The target was a bacterial 1,4-alpha-glucan branching enzyme, or possibly one domain of it. The site lay across several strands and their adjoining loops, mixing hydrophobic side chains with charged ones.

Target sequence: MAEGKTTVDHDAIRKWVESRGGSPSRVKGTGGKSDAGLLRVDFGPAEEGLEKISWTEFFETFERNKLAFLYQDEDDSRFNKLIRRDGK

Starting antibody Fv: VH: QVQLQQSGPRLVRPSQTLSLTCAISGDSVSNDQYFWSWIRQSPSRGLEWLGRTLVGSSTRNDYAVSVKSRITVNPDTSRNQFTLQLNSVTPEDTALYYCARSPAGNEPVGFAYWGQGTLVTVSS VL: QSALTQPASVSGSPGQSITISCTGTSSEMGPDSAVSWYQQHPDKAPKVLLYDIVRRASGVSSRFSGSKSGNTASLTISGLQAEDQADYHCSSDTDDLAIVFGGGTKLTVL

Predicted structure:
Amino acid sequence: MAEGKTTVDHDAIRKWVESRGGSPSRVKGTGGKSDAGLLRVDFGPAEEGLEKISWTEFFETFERNKLAFLYQDEDDSRFNKLIRRDGK
Amino acid sequence: QVQLQQSGPRLVRPSQTLSLTCAISGDSVSNDQYFWSWIRQSPSRGLEWLGRTLVGSSTRNDYAVSVKSRITVNPDTSRNQFTLQLNSVTPEDTALYYCARSPAGNEPVGFAYWGQGTLVTVSS
Amino acid sequence: QSALTQPASVSGSPGQSITISCTGTSSEMGPDSAVSWYQQHPDKAPKVLLYDIVRRASGVSSRFSGSKSGNTASLTISGLQAEDQADYHCSSDTDDLAIVFGGGTKLTVL
């Protein structure tokens, strides 16, 4: 059975996303002075309501909110989810 | 247009297995951009997500903790449908059962397409 | 059995604004959880209004808006109309890859 992997490694996340044609994004209308808002990964074609951000902005918010990246490490899978880091 | 058509028995005896089918038109159960879910609704519990399947190069299933020991969701690519099997039912499993589709991946989980609903009564 | 917490009922007069809350635990309503809202009229399947906290589904009036702060999401309906009288449900995706719904809120338009 396919099982998800979890990581907090920024380079691993960037590589997994970019190798599948994805880019860091946020939900439009979210975000403020101290974070980029609701983080998403956008694999295109571009979804209305998502807004591209830099990996720097993505990972600053990722670390501020203590998130982890759950992903399916199989060919062509785009399944991923940002989940709460358990404080480890 | 995507349509979800449900079928299955409406009366099931306690301790038996509840089996429902959701037939898909306008899309494929093997479309790896979508989860295919079962959701039920009762007066005492409201809406309750039961489980889902994602069919890709390998199949992924996720189940609600409350039913995890009793539930199976099976995709059937040859018939373009997916089924719910819920074992060892009790009267508390009496509910209106829906199938539904939602996006997969890091896209928002919104159930935009629902089957017509099947009221299943568990009674002796 | 866990459900997100919603008020059992809310009422308002035509033209008013109302807000329905939806609260969960940290694992149910984390910083990046995708909260959705559904409207359900009697004898009908739920209809998605909002997804991803703030995004309106196709064809949904701009009178419906959403927000989230901490573990609480809110649906606001402005300019209440008689047709808004319905049950409203929230949902969230959890850290355990499950979906959890709220208990539902009955909106009465007086």

H: and L: mark the antibody's heavy and light chains, target residues have no prefix, and numbering is sequential along each chain. Nothing was measured in a lab; every structure and outcome came from computational prediction. Each mutant was compared with its parent, the best design at that point.

The first mutant was H:S57A/L:V54K, where H:Ser57 had hydrogen-bonded to Glu74 and L:Val54 had rested against Thr30. After these swaps, predicted affinity was lower. No reliable pose emerged, so the missing hydroxyl and the new charge were both only suspects.

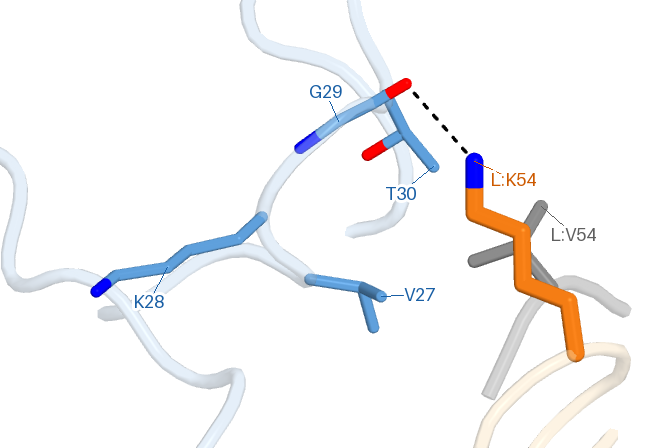
L:V54K near Val27, Lys28 and Thr30, with the old side chain gray, the new one orange and target residues blue. Dashes in these pictures mark polar contacts in a single prediction; some don't hold up in repeat predictions, and the text doesn't count them.

In L:S26R/L:D52N, the serine had touched Arg84 and the aspartate had formed a salt bridge with Arg40. The prediction was reduced binding. The complex could not be placed with confidence, but both swaps added net positive charge beside target arginines, which was plausibly unfavorable.

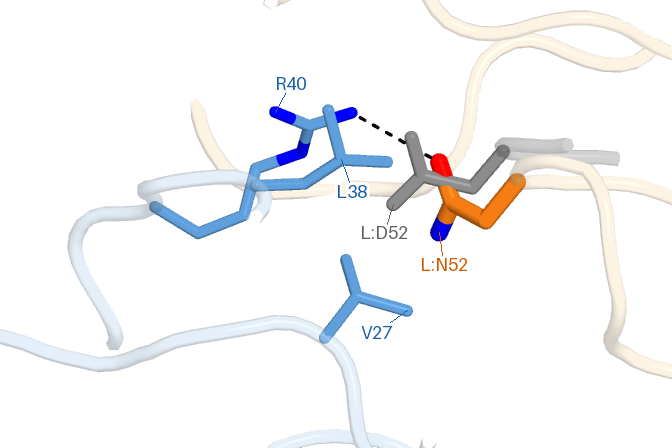
L:D52N beside Val27, Leu38 and Arg40.

H:F35R/H:R52K changed two neighbors of Phe79, which H:Phe35 had packed against and H:Arg52 had only grazed. This variant was predicted to bind worse. Its geometry was uncertain, though losing an aromatic partner for Phe79 may have mattered.

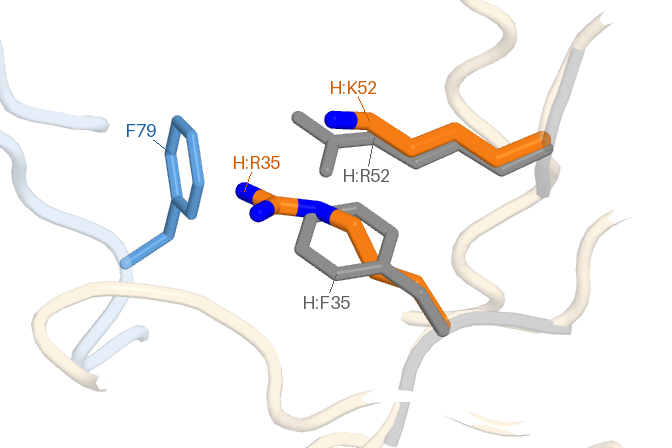
H:F35R/H:R52K laid onto the parent's pose beside Phe79.

Next came L:R55Q/L:T94L. L:Arg55 had lain against Val27, Gly49 and Leu50, paired with Glu47 and bonded to the Glu48 backbone, while L:Thr94 had brushed Lys81. Computed affinity fell, and there was no trustworthy pose. Glutamine could not have kept the salt bridge, although the leucine may also have contributed.

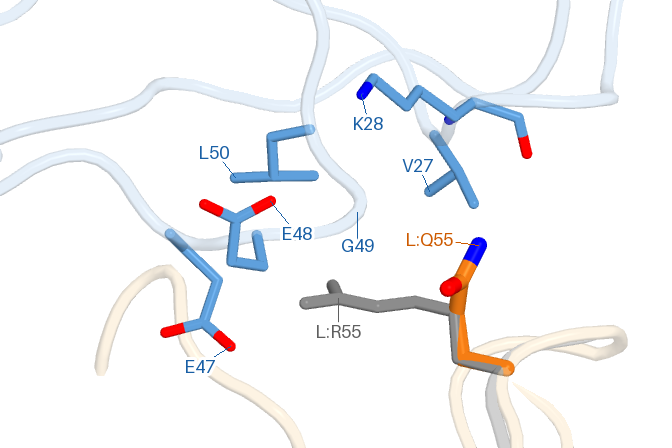
L:R55Q laid onto the parent's pose near Val27, Glu47 and Leu50.

In H:D32N/H:G105V, the aspartate had made no steady contact, and the glycine had skimmed Arg78, Phe79 and Asn80. The prediction was greatly enhanced binding, and this mutant became the parent. H:Val105 packed against Phe43 and Arg78, while H:Asn32 just reached Asp76. H:Ser57 gained a hydrogen bond to Asp76, and H:Ser58 added contacts with Ala2 and Glu74. Valine filling empty space beside a phenyl ring seemed the likeliest explanation, but neither swap was tested alone.

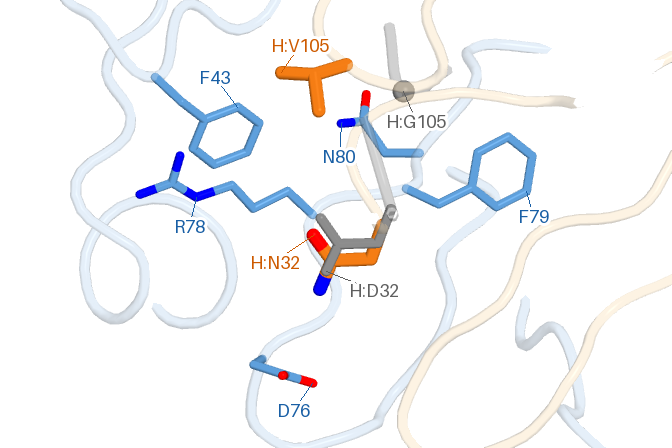
H:D32N/H:G105V with Phe43, Asp76 and Arg78.

L:R55Y/L:D95Y replaced the arginine paired with Glu47 and an aspartate that had touched Ile83 and held Arg84 by both backbone and charge. The variant was expected to bind far worse. No dependable pose was found; giving up two salt bridges for bulky rings was a plausible cause.

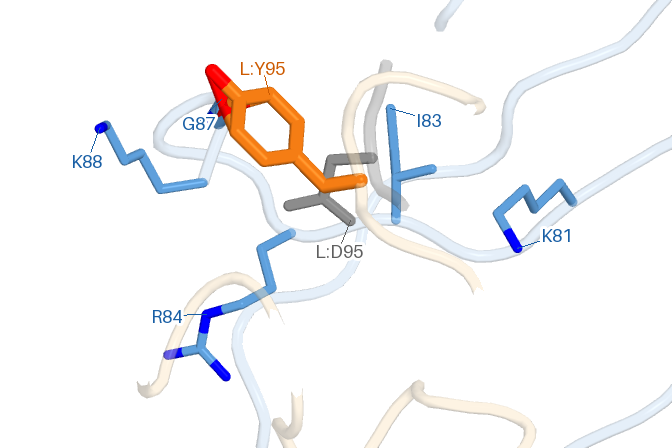
L:D95Y near Lys81, Ile83 and Arg84.

Before H:S57N/H:S58G, the first serine had bonded to Asp76, and the second had bonded to Glu74 and touched Ala2. After the swaps, modelled affinity was lower. Both new residues merely grazed Glu74, with the glycine also near Gln72, suggesting that small hydroxyls suited this acidic loop better.

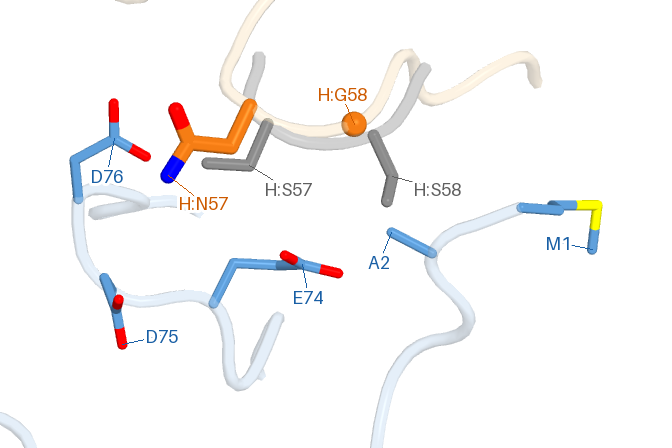
H:S57N/H:S58G with Ala2, Glu74 and Asp76.

L:S33F/L:T94W altered two light contacts, the serine's with Leu38 and Arg40 and the threonine's with Lys81. The prediction was sharply reduced binding. Without a credible pose the cause stayed open, though there may have been no room for such large rings.

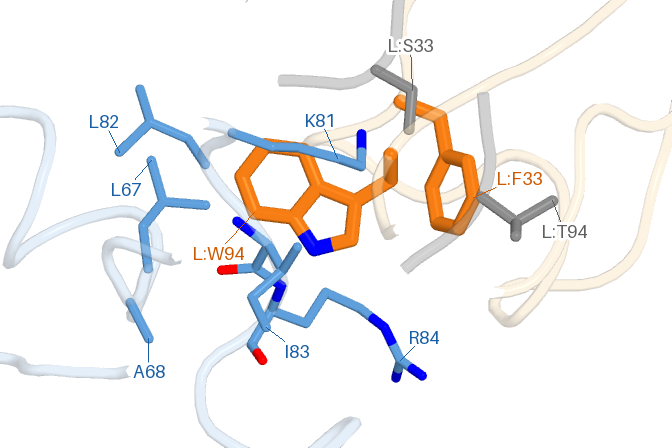
L:S33F/L:T94W laid onto the parent's pose near Leu67, Lys81 and Ile83.

In H:E107G/L:D32I, the glutamate had scarcely reached Arg40. L:Asp32 had formed a salt bridge with that arginine, made backbone hydrogen bonds and packed against Leu39, Leu67 and Leu82. The variant was predicted to bind better and was carried forward. H:Gly107 made a backbone-to-backbone hydrogen bond with Asn80, and L:Ile32 lay against Leu67 and Ile83. H:Ala104 settled onto Phe79, and several hydrogen bonds elsewhere were gained or lost. Glycine's flexibility may have let the heavy-chain loop meet the strand, though its effect was not isolated.

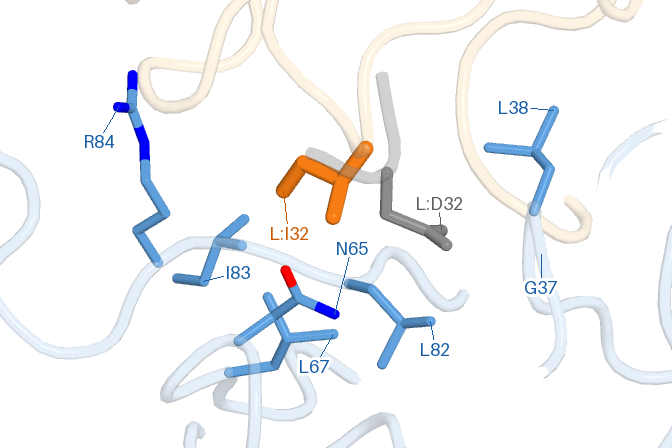
L:D32I among Leu67, Leu82, Ile83 and Arg84.

L:S26W/L:R55Y replaced a serine now only brushing Arg84 and the arginine spanning Val27, Glu47, Glu48 and Leu50. Predicted affinity was far lower afterward. Tryptophan packed against Arg84, but tyrosine touched only Gly49, and several heavy-chain contacts shifted. The new packing probably could not repay the loss of the arginine's interactions.

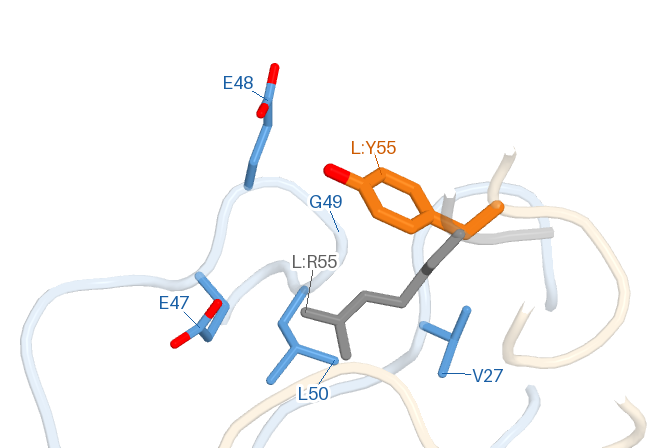
L:R55Y with Val27, Glu47, Gly49 and Leu50.

Then came H:N106T/L:I32L. H:Asn106 had packed against Arg40 and Val41 and hydrogen-bonded to Asn80 and the Val41 backbone; L:Ile32 had touched Leu67 and Ile83. The computed result was much weaker binding. Leucine kept both of isoleucine's partners, whereas threonine retained Arg40 and Asn80 but lost Val41. The H:Gly107 bond and light-chain packing on Val27 also disappeared. The shorter, branched threonine may have unsettled the loop.

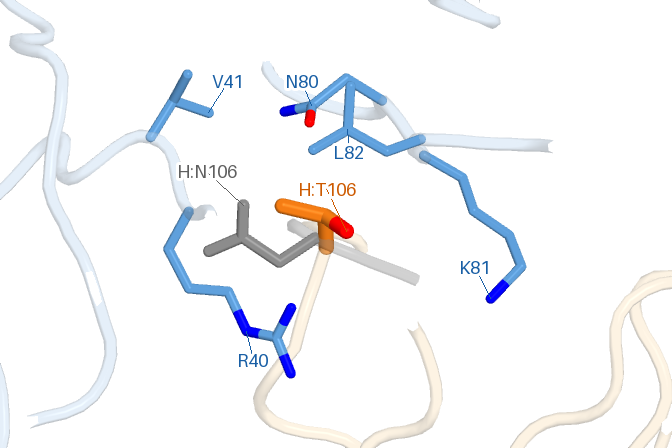
H:N106T beside Arg40, Val41 and Asn80.

L:I32D/L:D95N restored aspartate where isoleucine had contacted Leu67 and Ile83, and neutralized the aspartate paired with Arg84. This variant was predicted to bind better and became the parent. L:Asp32 packed against Leu67 and Leu82 and took over the Arg84 salt bridge. L:Asn95 kept the bond to that arginine's backbone and touched Ile83, while L:Ser26 and L:Pro31 gained contacts with Arg84 and Asn65, respectively. The swaps may have cooperated by relocating the negative charge while preserving the hydrogen bond.

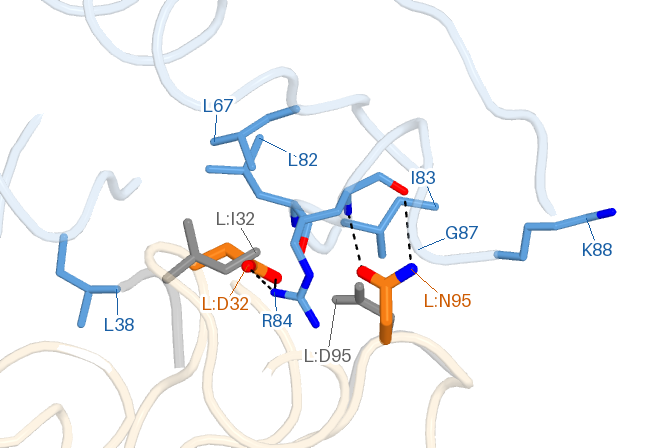
L:I32D/L:D95N with Leu67, Leu82, Ile83 and Arg84.

H:F35I/H:N106Q changed the ring against Phe79 and the asparagine linking Val41 and Asn80. After these swaps, expected affinity was lower. Isoleucine still touched Phe79, but glutamine lay against Arg40 and Lys81 and bonded to the Leu82 backbone instead. One extra methylene probably carried the amide past its former partner, although the lost ring could also have counted.

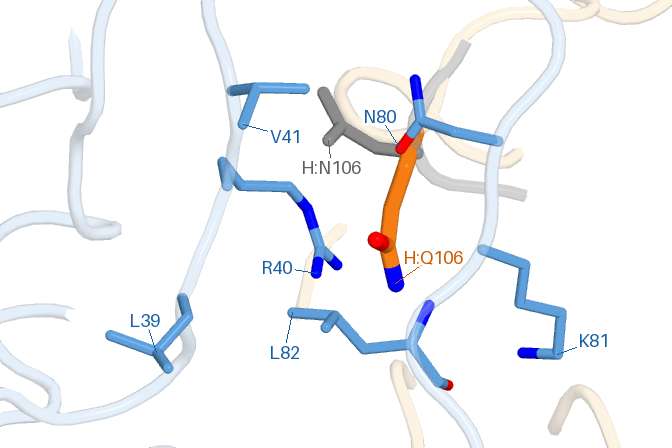
H:N106Q with Arg40, Val41, Lys81 and Leu82.

In L:A34S/L:N95F, the alanine had skimmed Leu38 and Arg40, and the asparagine had held Ile83 and Arg84. Predicted binding was about unchanged, so the parent stayed. Serine grazed Arg40 and phenylalanine moved to Gly87. A new salt bridge from L:Asp32 to Lys81 and a bond from the H:Ser57 backbone to Glu74 may have offset the lost contacts.

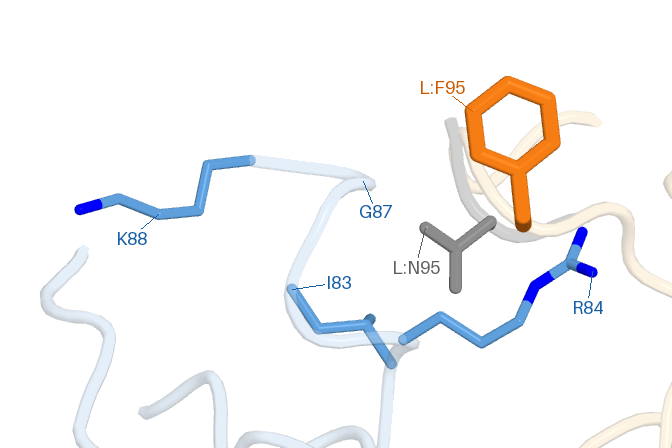
L:N95F near Ile83, Arg84 and Gly87.

H:T59E/L:D32L replaced a threonine lightly touching Ala2 and the aspartate engaging Leu67, Leu82 and Arg84. The variant was modelled as binding worse. Glutamate only brushed Met1 and Ala2, and leucine kept just Leu67. Other light-chain contacts fell away despite heavy-chain gains at Arg78 and Asn80. With L:Asn95 already neutral, Arg84 was left without a salt bridge, perhaps explaining why a hydrophobic residue had been acceptable here earlier.

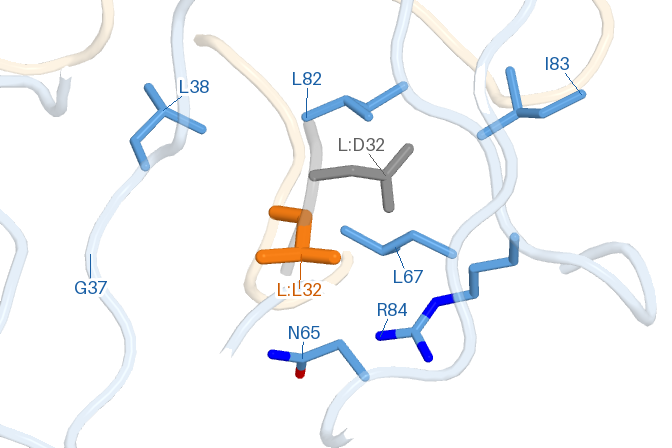
L:D32L beside Leu67, Leu82 and Arg84.

In H:S58N/L:R55Y, the serine had rested on Ala2, and the arginine had contacted Val27, Leu50 and Glu47. Computed affinity dropped steeply. Asparagine kept Ala2 and added a bond to Glu74, but tyrosine shifted to Glu48 and Gly49, and H:Asn106 lost its packing on Val41. The missing Glu47 salt bridge was again a likely factor.

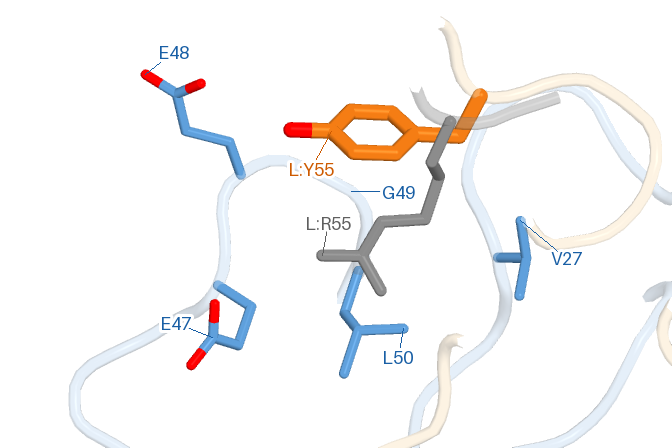
L:R55Y near Glu47, Glu48 and Gly49.

The best design overall carried H:D32N/H:G105V/H:E107G/L:D95N, with L:Asp32 back as it began. It had a confidently modelled interface and was predicted to bind far better than the start.

Final sequence: VH: QVQLQQSGPRLVRPSQTLSLTCAISGDSVSNNQYFWSWIRQSPSRGLEWLGRTLVGSSTRNDYAVSVKSRITVNPDTSRNQFTLQLNSVTPEDTALYYCARSPAVNGPVGFAYWGQGTLVTVSS VL: QSALTQPASVSGSPGQSITISCTGTSSEMGPDSAVSWYQQHPDKAPKVLLYDIVRRASGVSSRFSGSKSGNTASLTISGLQAEDQADYHCSSDTNDLAIVFGGGTKLTVL

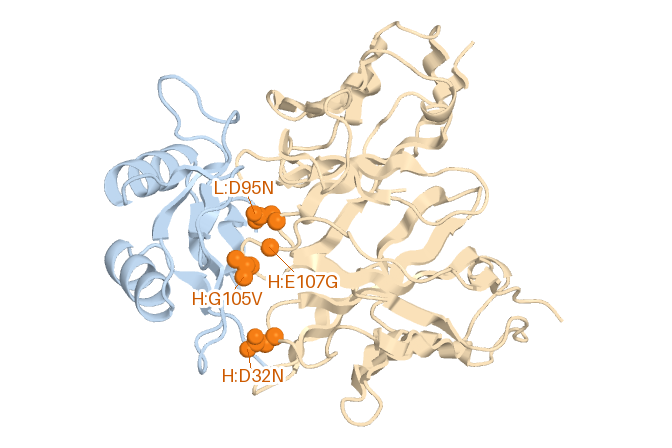
The final complex, with the target pale blue, the binder pale orange and side chains that differ from the start as orange spheres.

On the heavy chain, the predictions favored a loop fitted closely to the target's strands: a compact hydrophobic H:Val105 against Phe43, H:Asn106 bonding to Val41 and Asn80, and a flexible H:Gly107 beside it. They also favored keeping H:Phe35 against Phe79 and small serines at H:57 and H:58 near the acidic loop.

On the light chain, they favored complementary charges, with L:Arg55 facing Glu47, L:Asp52 facing Arg40 and an acidic partner for Arg84, best supplied by L:Asp32 alongside L:Asn95. L:Asp93 and L:Leu97 contacted Lys81 but were never varied. Because the swaps came in pairs, these individual preferences remained inferences. The predictions argued against replacing L:Arg55, changing the reach of H:Asn106, leaving Arg84 without a countercharge, or putting large rings at L:33 and L:94 together.